Side-chain changes in a nanobody directed at a MoaD/ThiS family protein

The target is a MoaD/ThiS family protein from Litoribacter, or possibly one domain of it. Members of this family are small, ubiquitin-like sulfur carriers.

Target sequence: MKIMAFGVIAEKLGQAELKIEQPQNISELRETLLNTYPQLASLKFTIALNKQVVSEDKAIGPDDEVALLPPFSGG

Starting nanobody (VHH): QVQLQESGGGLVQPGGSLRLSCAASGDISNVLSVGWYRQAPGHQRELVAVKFVGGSDYYTESVKGRFTISRDNARKMVYLQMNSLKPEDTAVYYCNAYILRRVSGGLYYFDYWGQGTQVTVSS

Computed backbone of the complex, before any changes:
């Protein structure tokens, strides 16, 4: 599964796209991300599923889009 | 909504330079990133450069050291300075922005794209 990374997340990881094993839900996604990219443990990030910011543990299918968003810092 | 319009493309000799411009109009508050993609005939659209809000810039490997992305927030402009151009840089170049918006039902991000500008590097 490809994941888009934005802002300080992409900068810290040195890449704008991440690859991980297909997770079944948001909880597994967070665990897999931290195992694959340990640098994320020191970052605050929000997950977007199919372009919507999510706060609940939702199922993830193979056709879903995932993005990691930093907190917005207004100019 | 948001409209993006590219300009500055054209025909240039190998080793030459071009500066692409992208003018944004509409509500561009809460920008996550702005960037440039390109698509050559028979190829998929590929990421060229991204400027992340509050972060360092990203460049695809084939353009590092030759291209520079920049942004003028006051004028709502994004630029791509392309130096030392090569025939393999020939493509349609697209401006892109990702914007975070709160709408009915939640917080969403949206992607916006320009119409593209042709860059041709040929002897």
């Amino acid at each position: 599964m490809k994941i888009m990374a934005f802002g300080v997340i992409a900068e810290k990881l040195g890449q704008a796209e991440l690859k991980i094993e297909q997770p079944q839900n948001i909880s597994e996604l967070r665990e897999t991300l931290l195992n694959t990219y340990p640098q994320l443990a020191s970052l605050k990030f929000t997950i977007a599923l199919n372009k919507q910011v999510v706060s609940e543990d939702k199922a993830i299918g193979p056709d879903d889009e995932v993005a990691l968003l930093p907190p917005f810092s207004g100019g | 909504q948001v409209q993006l319009q590219e300009s500055g493309g054209g025909l240039v000799q190998p080793g030459g330079s071009l500066r692409l411009s992208c003018a944004a109009s509409g509500d561009i508050s809460n920008v996550l990133s702005v960037g440039w993609y390109r698509q050559a005939p028979g190829h998929q659209r590929e990421l060229v450069a991204v400027k992340f809000v509050g972060g360092s810039d990203y460049y695809t490997e084939s353009v590092k050291g030759r291209f520079t992305i920049s942004r003028d927030n006051a004028r709502k402009m994004v630029y791509l300075q392309m130096n030392s151009l090569k025939p393999e840089d020939t493509a349609v170049y697209y401006c892109n922005a990702y914007i975070l918006r709160r709408v009915s039902g939640g917080l969403y991000y949206f992607d916006y794209w320009g119409q593209g500008t042709q860059v041709t590097v040929s002897s």

The site combines a largely nonpolar patch around target Met4, Phe6 and Gly7, the helical residues Ala10 and Glu11, and a loop bearing Lys51, Gln52 and Val53. The binder's CDR1 meets Phe6, CDR2 extends to the helix, and CDR3 reaches both the patch and the loop. Numbering is sequential along each chain and follows no antibody scheme.

All structures and all shifts in binding described here are computed, and none has been checked by experiment. Changes are always in the binder, and each design is built on and compared with the current lead, initially the starting nanobody.

(1) Tyr109→Phe alters a CDR3 residue that packs against target Ala48, Lys51 and Ala67 and forms a backbone hydrogen bond with Lys51. The change is predicted to be severely damaging, and no reliable binding pose emerges. Only the hydroxyl is removed, so it may help seat an aromatic ring here, although the contacts do not show how.

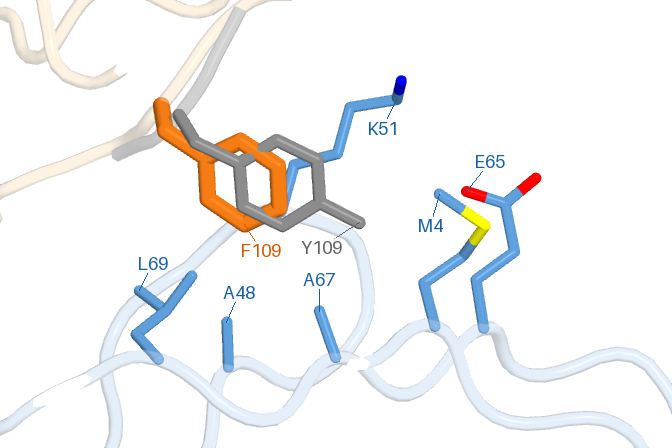
Tyr109→Phe near target Ala48, Lys51 and Ala67, with the old side chain gray, the new one orange and target residues blue. These views use one predicted model apiece and draw its polar contacts as dashes; the discussion ignores those that don't recur across predictions.

(2) The changes are Gly55→Phe/Tyr98→Leu/Leu107→Gly/Tyr109→Phe. Gly55 grazes target Glu11, Tyr98 rests on target Met4 and Phe6, Leu107 packs and pairs backbones with target Val53, and Tyr109 lies against target Lys51. The modelled interaction gets much weaker, with no dependable placement of the binder. Phe109 alone has that effect, so the other changes cannot be judged.

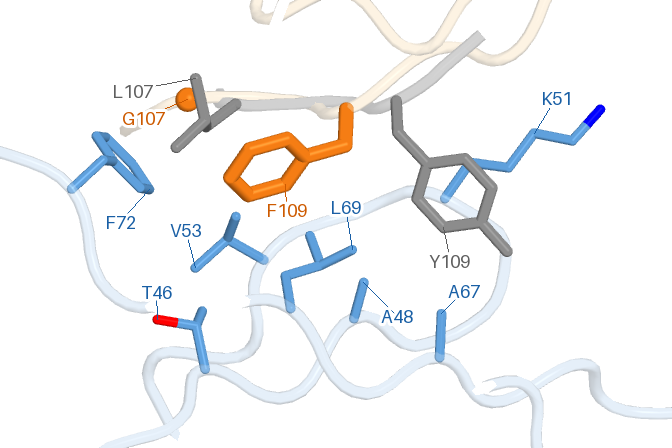
Tyr109→Phe and Leu107→Gly with target Ala48, Lys51, Val53 and Ala67.

(3) Leu107→Asp replaces the side chain lying on target Val53. This is expected to reduce affinity. Asp107 keeps both the backbone hydrogen bond and the contact with that valine, so the likely cost is placing a water-loving carboxylate against a nonpolar surface.

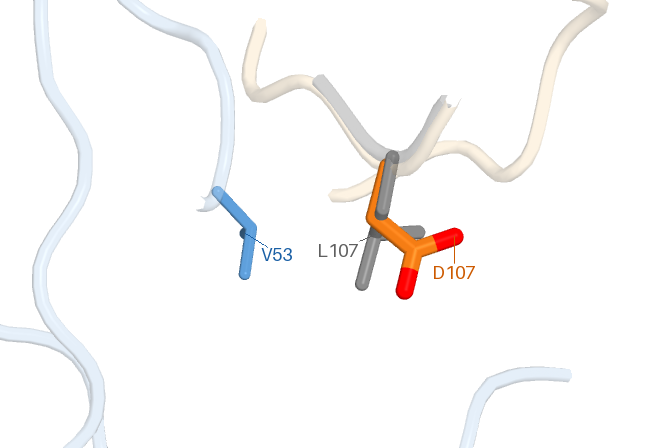
Leu107→Asp beside target Val53.

(4) Leu107→Pro/Tyr109→Phe changes the residues whose backbones pair with target Val53 and Lys51, respectively. The combination is predicted to destabilize the complex greatly, and the pose becomes uncertain. Proline has no amide hydrogen and could disturb the pairing, but Phe109 is explanation enough.

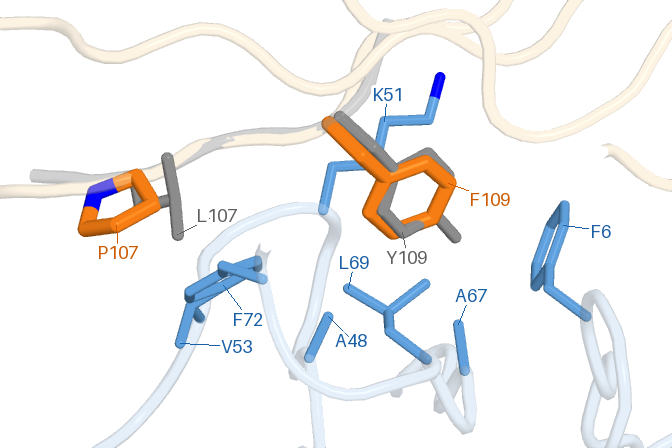
Tyr109→Phe and Leu107→Pro with target Lys51, Val53 and Ala67.

(5) Gly106→Ser adds a small polar side chain where CDR3 just brushes target Gln52. It is predicted to be tolerated, with no clear gain, and is not carried forward. Ser106 hydrogen-bonds to Gln52 while binder Tyr108 stops doing so, which suggests an even trade.

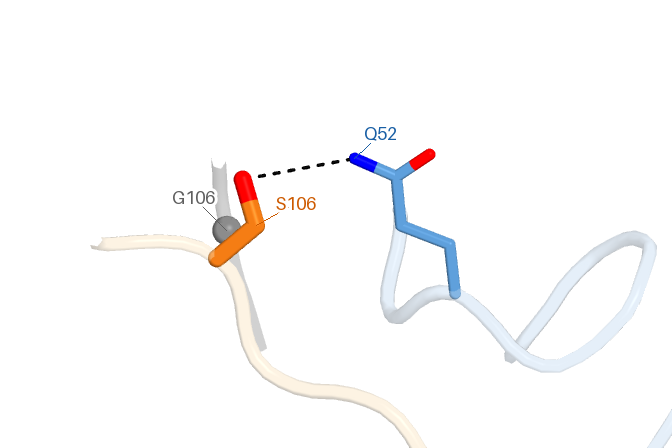
Gly106→Ser beside target Gln52.

(6) The design is Asn30→Gly/Phe52→Tyr/Ser56→Pro/Tyr98→Val. Asn30 has no steady contact, Phe52 covers target Phe6, Gly7 and Ala10, Ser56 hydrogen-bonds to target Glu11, and Tyr98 lies on target Met4 and Phe6. Together the changes are expected to hurt. The pose shifts, and although Tyr52 keeps the same partners, Pro56 only packs on Glu11, Val98 no longer reaches Met4, and binder Leu32 leaves Phe6. Lost hydrogen bonds and thinner packing are both plausible causes.

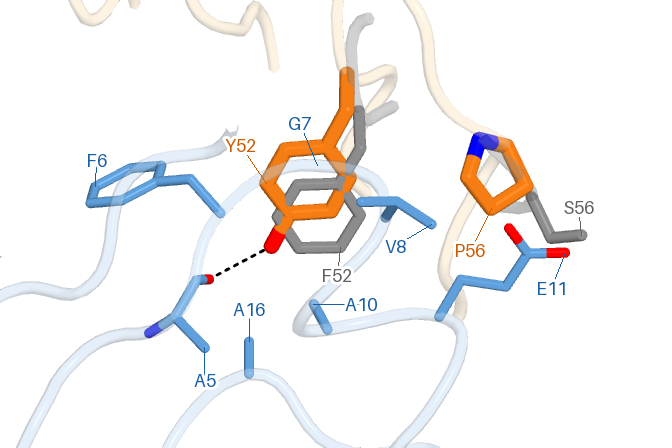
Phe52→Tyr and Ser56→Pro with target Phe6, Gly7, Ala10 and Glu11.

(7) Ser33→Tyr/Tyr98→Glu involves a CDR1 serine at the edge of target Phe6 and the tyrosine covering target Met4 and Phe6. A large drop in affinity is expected, and no convincing pose is found. Crowding at position 33 or a charge on the nonpolar patch could be responsible.

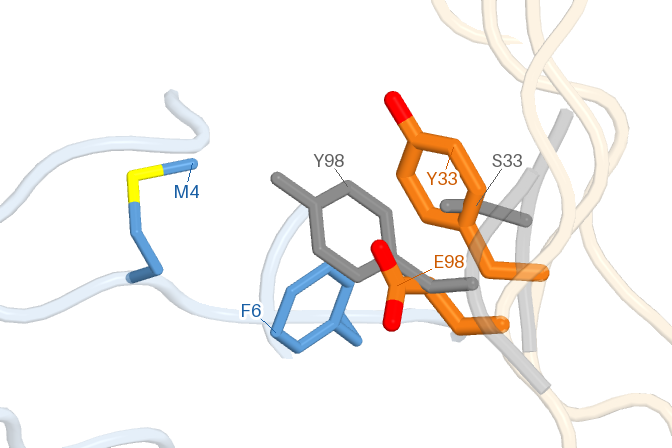
Tyr98→Glu and Ser33→Tyr with target Met4 and Phe6.

(8) Phe52→Arg replaces the CDR2 ring that sits on target Phe6, Gly7 and Ala10. The change is expected to enhance affinity, and this design becomes the current lead. Arg52 packs on target Gly7 and Glu11, while binder Ser56 gives up its packing on Glu11 but keeps its hydrogen bonds. Binder Val53 gains a backbone hydrogen bond with target Val8 and packs on target Pro70, and Tyr109 reaches target Phe6. These contacts may explain the gain, as may a positive charge near the glutamate, though no salt bridge appears.

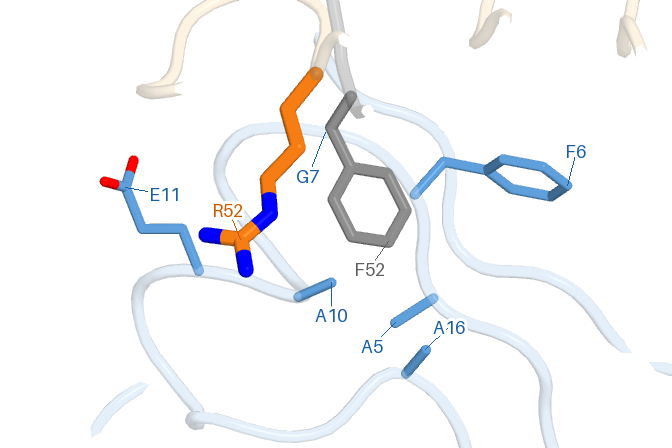
Phe52→Arg with target Phe6, Gly7, Ala10 and Glu11.

(9) Next comes Asn30→Ser/Ser56→Phe/Tyr98→Met/Tyr109→Trp. Asn30 skims target Phe72, Ser56 bonds to target Glu11, Tyr98 covers target Met4 and Phe6, and Tyr109 packs among target Phe6, Ala48, Lys51, Ala67 and Leu69. The set is predicted to be highly damaging and gives no trustworthy pose. Losing the serine hydroxyl or overfilling position 109 might matter, but no cause is isolated.

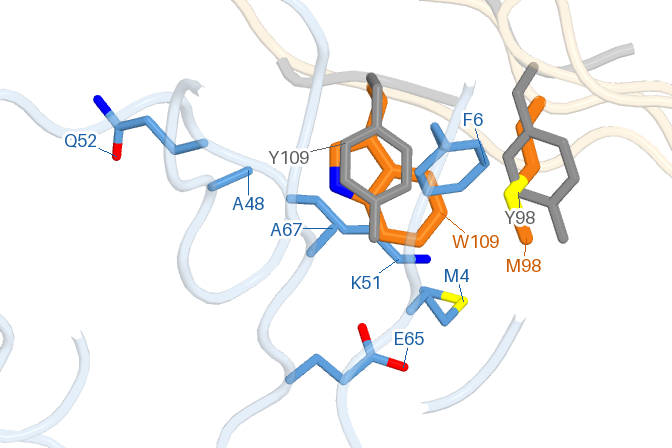
Tyr109→Trp and Tyr98→Met with target Met4, Phe6, Lys51 and Ala67.

(10) Gly106→Arg puts a long, charged side chain at a position only marginally in touch with target Gln52. The modelled interaction gets weaker. Arg106 adds no firm contact, binder Gly105 loses its backbone hydrogen bond to Gln52, and binder Val53 releases target Val8 and Pro70. Since serine was neutral here, arginine's size or charge may unsettle the loop.

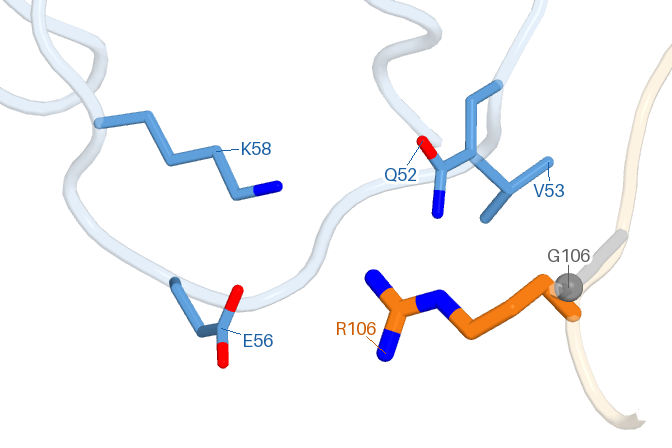
Gly106→Arg with target Gln52, Val53, Glu56 and Lys58.

(11) In Ser33→Lys/Gly105→Thr/Tyr109→Gln/Asp111→Thr, the old residues respectively graze target Phe6, hydrogen-bond to target Gln52, pack beside target Lys51 and form a salt bridge with that lysine. The design is expected to hurt badly and cannot be placed with confidence. Removing the carboxylate and putting a polar amide among nonpolar neighbours are possible reasons.

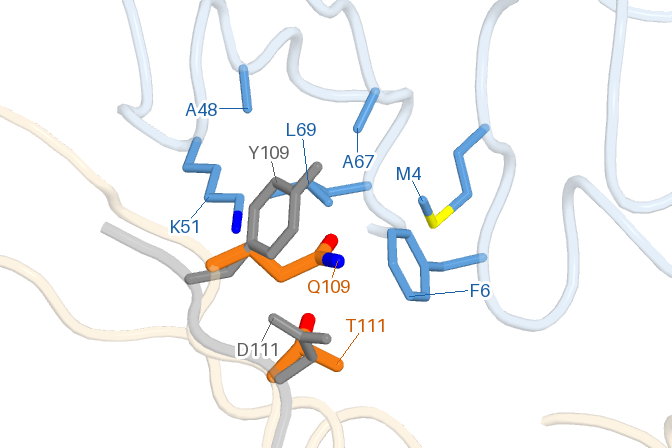
Tyr109→Gln and Asp111→Thr laid onto the lead's pose, with target Phe6, Ala48, Lys51 and Ala67.

(12) Gly55→Asp alters a CDR2 glycine in light contact with target Val8 and Glu11. It is predicted to destabilize the complex sharply, leaving no well-defined pose. Repulsion from Glu11 is a likely reason, perhaps combined with limited room.

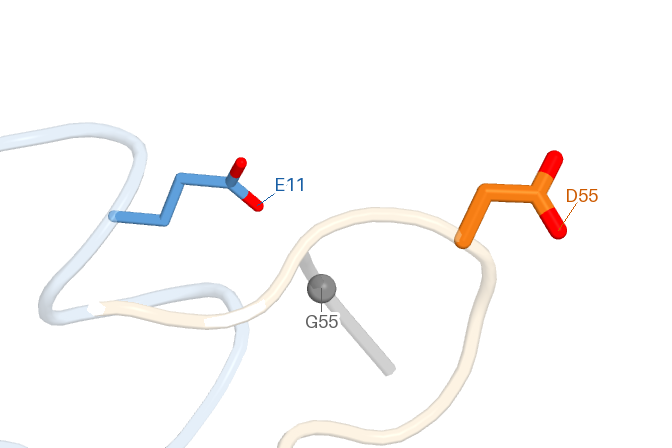
Gly55→Asp laid onto the lead's pose, beside target Glu11.

(13) The changes are Ser33→Gly/Val53→Ser. Ser33 borders target Phe6, while binder Val53 pairs backbones with target Val8 and packs on target Pro70. The modelled interaction gets far weaker. Neither new residue holds a steady contact, and the pose shifts: framework Tyr37 meets target Ala16, and framework Leu47 meets target Ala10 and Glu11. Arg52 loses its packing and Ser56 its backbone bond to Glu11, suggesting that the original residues help position CDR2.

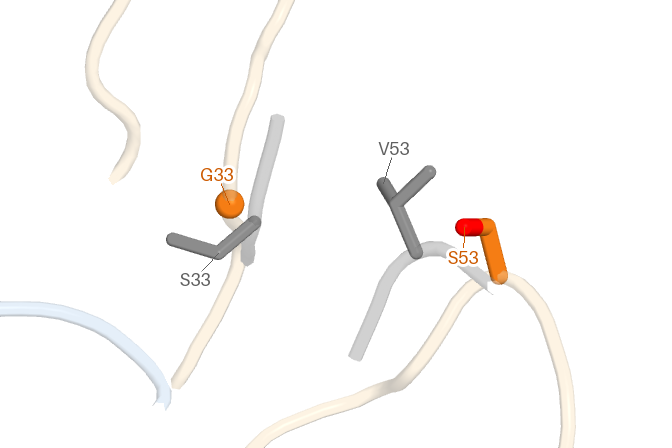
Val53→Ser and Ser33→Gly with the old binder laid onto the new pose, where no target residue is near enough to draw.

(14) Leu32→Ile/Gly55→Ala changes a leucine that brushes target Phe6 and Leu69 and the glycine beside target Val8 and Glu11. The pair is predicted to be advantageous and becomes the current lead. Ile32 packs on Phe6, and Ala55 on target Gly7, Val8 and Glu11. Binder Val53 loses its contacts with target Val8 and Pro70, and Tyr109 leaves Phe6. Closer nonpolar fit probably outweighs these losses, though the credit cannot be divided.

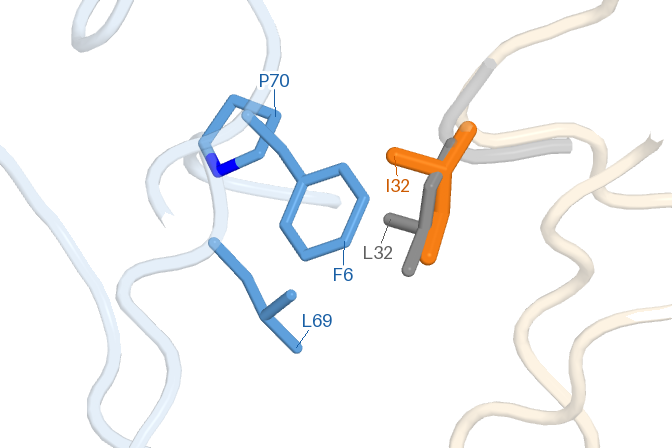
Leu32→Ile with target Phe6, Leu69 and Pro70.

(15) Gly105→Tyr/Leu107→Ile concerns a glycine whose backbone bonds to target Gln52 and a leucine lying on target Val53 and Phe72. Affinity is expected to stay about the same, and the lead is retained. Both positions keep their contacts, probably because the hydrogen bonds use the binder's main chain and isoleucine supplies similar nonpolar bulk.

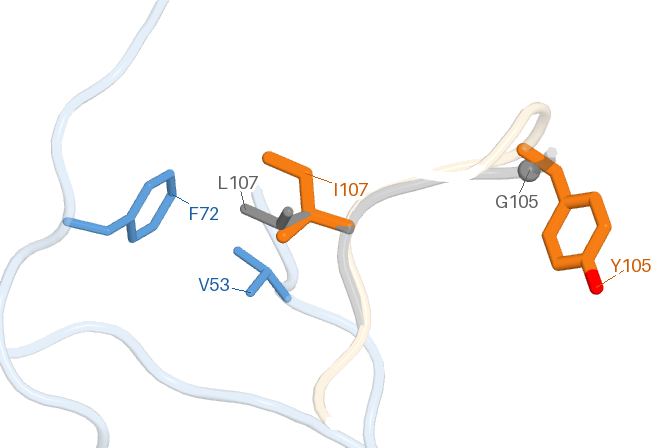
Leu107→Ile and Gly105→Tyr with target Val53 and Phe72.

(16) Leu107→Ile/Tyr109→Lys replaces the leucine on target Val53 and Phe72 and the tyrosine among target Ala48, Lys51, Ala67 and Leu69. This is expected to reduce affinity greatly, and no credible pose results. Ile107 was tolerated in design 15, so suspicion falls on Lys109, which would bring a positive charge to a mostly nonpolar site beside another lysine.

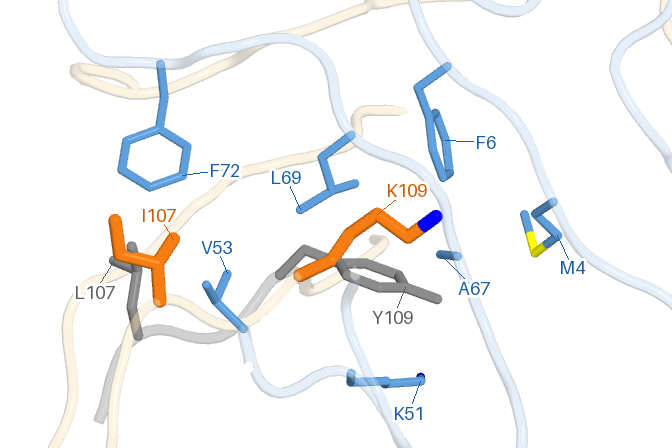
Tyr109→Lys and Leu107→Ile laid onto the lead's pose, with target Lys51, Val53, Ala67 and Leu69.

(17) The design is Ala55→Val/Leu100→Val/Gly106→Tyr/Tyr109→Asp. On the target, Ala55 packs on Gly7, Val8 and Glu11, Leu100 on Phe72, and Tyr109 on Lys51 and its nonpolar neighbours, while Gly106 grazes Gln52. The changes are predicted to be very damaging, with the pose unresolved. Burying a carboxylate at position 109 could be costly, but the other changes may contribute.

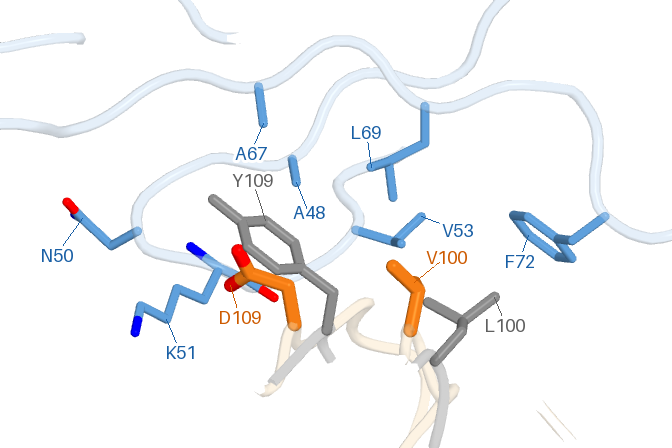
Tyr109→Asp and Leu100→Val laid onto the lead's pose, with target Lys51, Ala67, Leu69 and Phe72.

(18) Ser33→Leu enlarges a residue in slight contact with target Phe6. The change is expected to hurt severely, and the binder finds no reliable position. Leucine suits phenylalanine chemically, so lack of space is the likelier problem, consistent with the designs carrying Tyr33 or Lys33.

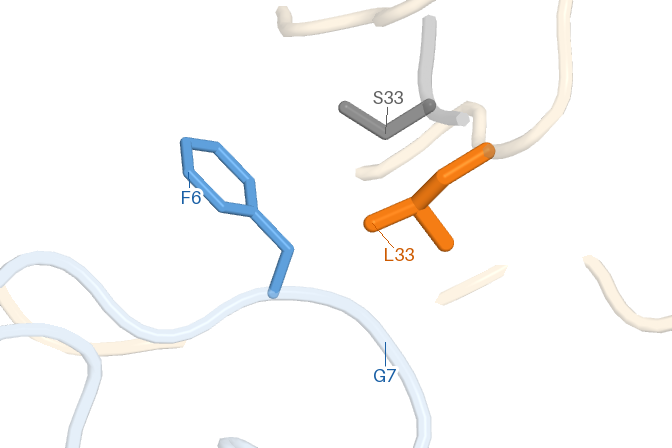
Ser33→Leu with target Phe6 and Gly7.

(19) The changes are Arg52→Phe/Ser104→Gly/Tyr108→Thr/Tyr109→Leu. On the target, Arg52 packs on Gly7 and Glu11, Tyr108 lies on Lys51 and Gln52 and hydrogen-bonds to the latter, and Tyr109 sits among Ala48, Lys51, Ala67 and Leu69; Ser104 has no steady contact. The set is predicted to stabilize the complex and becomes the current lead.

Phe52 again covers target Phe6, Gly7 and Ala10. Thr108 keeps the hydrogen bond and packing with Gln52, Leu109 packs on Phe6 and Lys51 with its backbone bond intact, and Gly104 makes no steady contact. Binder Ser56 regains packing on Glu11 and binder Tyr58 reaches target Gln15 and Ala16, while Gly105 loses its bond to Gln52. Fuller enclosure of Phe6 may explain the gain, but no single change can be credited. Leu109 shows that tyrosine is dispensable in this setting.

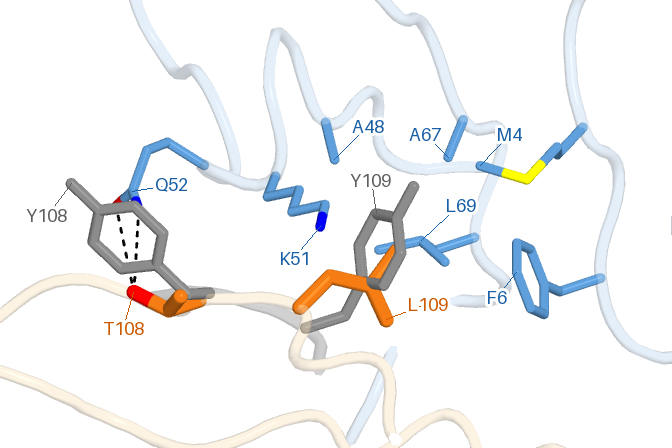
Tyr109→Leu and Tyr108→Thr with target Phe6, Lys51 and Gln52.

Design 19 is the best overall, with a confidently modelled interface and much stronger predicted binding than the start. It carries Leu32→Ile/Gly55→Ala/Ser104→Gly/Tyr108→Thr/Tyr109→Leu, position 52 having returned to phenylalanine.

Final sequence: QVQLQESGGGLVQPGGSLRLSCAASGDISNVISVGWYRQAPGHQRELVAVKFVGASDYYTESVKGRFTISRDNARKMVYLQMNSLKPEDTAVYYCNAYILRRVGGGLTLFDYWGQGTQVTVSS

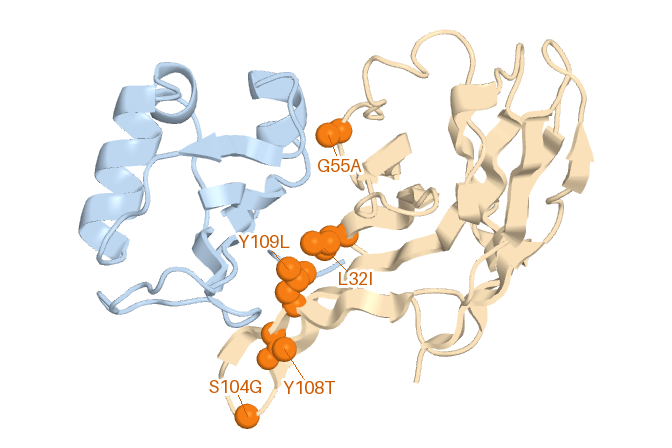
The whole final complex, with the target pale blue, the binder pale orange and side chains that differ from the start as orange spheres.

The predictions favor a binder that surrounds target Phe6 with nonpolar or aromatic side chains, here Ile32, Phe52, Tyr98 and Leu109, alongside a small serine at position 33. Arginine also serves at position 52, where it outperforms phenylalanine in the only direct comparison. At the target helix, the favored arrangement is a compact Ala55 with Ser56 hydrogen-bonding to Glu11.

In CDR3, the models favor backbone pairing of positions 107 and 109 with target Val53 and Lys51, a hydrogen-bonding side chain at 108 for target Gln52, and Asp111 opposite Lys51. Position 107 suits leucine or isoleucine. Position 109 is selective, accepting tyrosine or, with accompanying changes, leucine.

The predictions argue against leucine at 33, aspartate at 55 or 107, arginine at 106 and phenylalanine at 109. Evidence from combined changes also cautions against other bulky residues at 33, charged residues at 109, and removal of the Ser56 hydroxyl.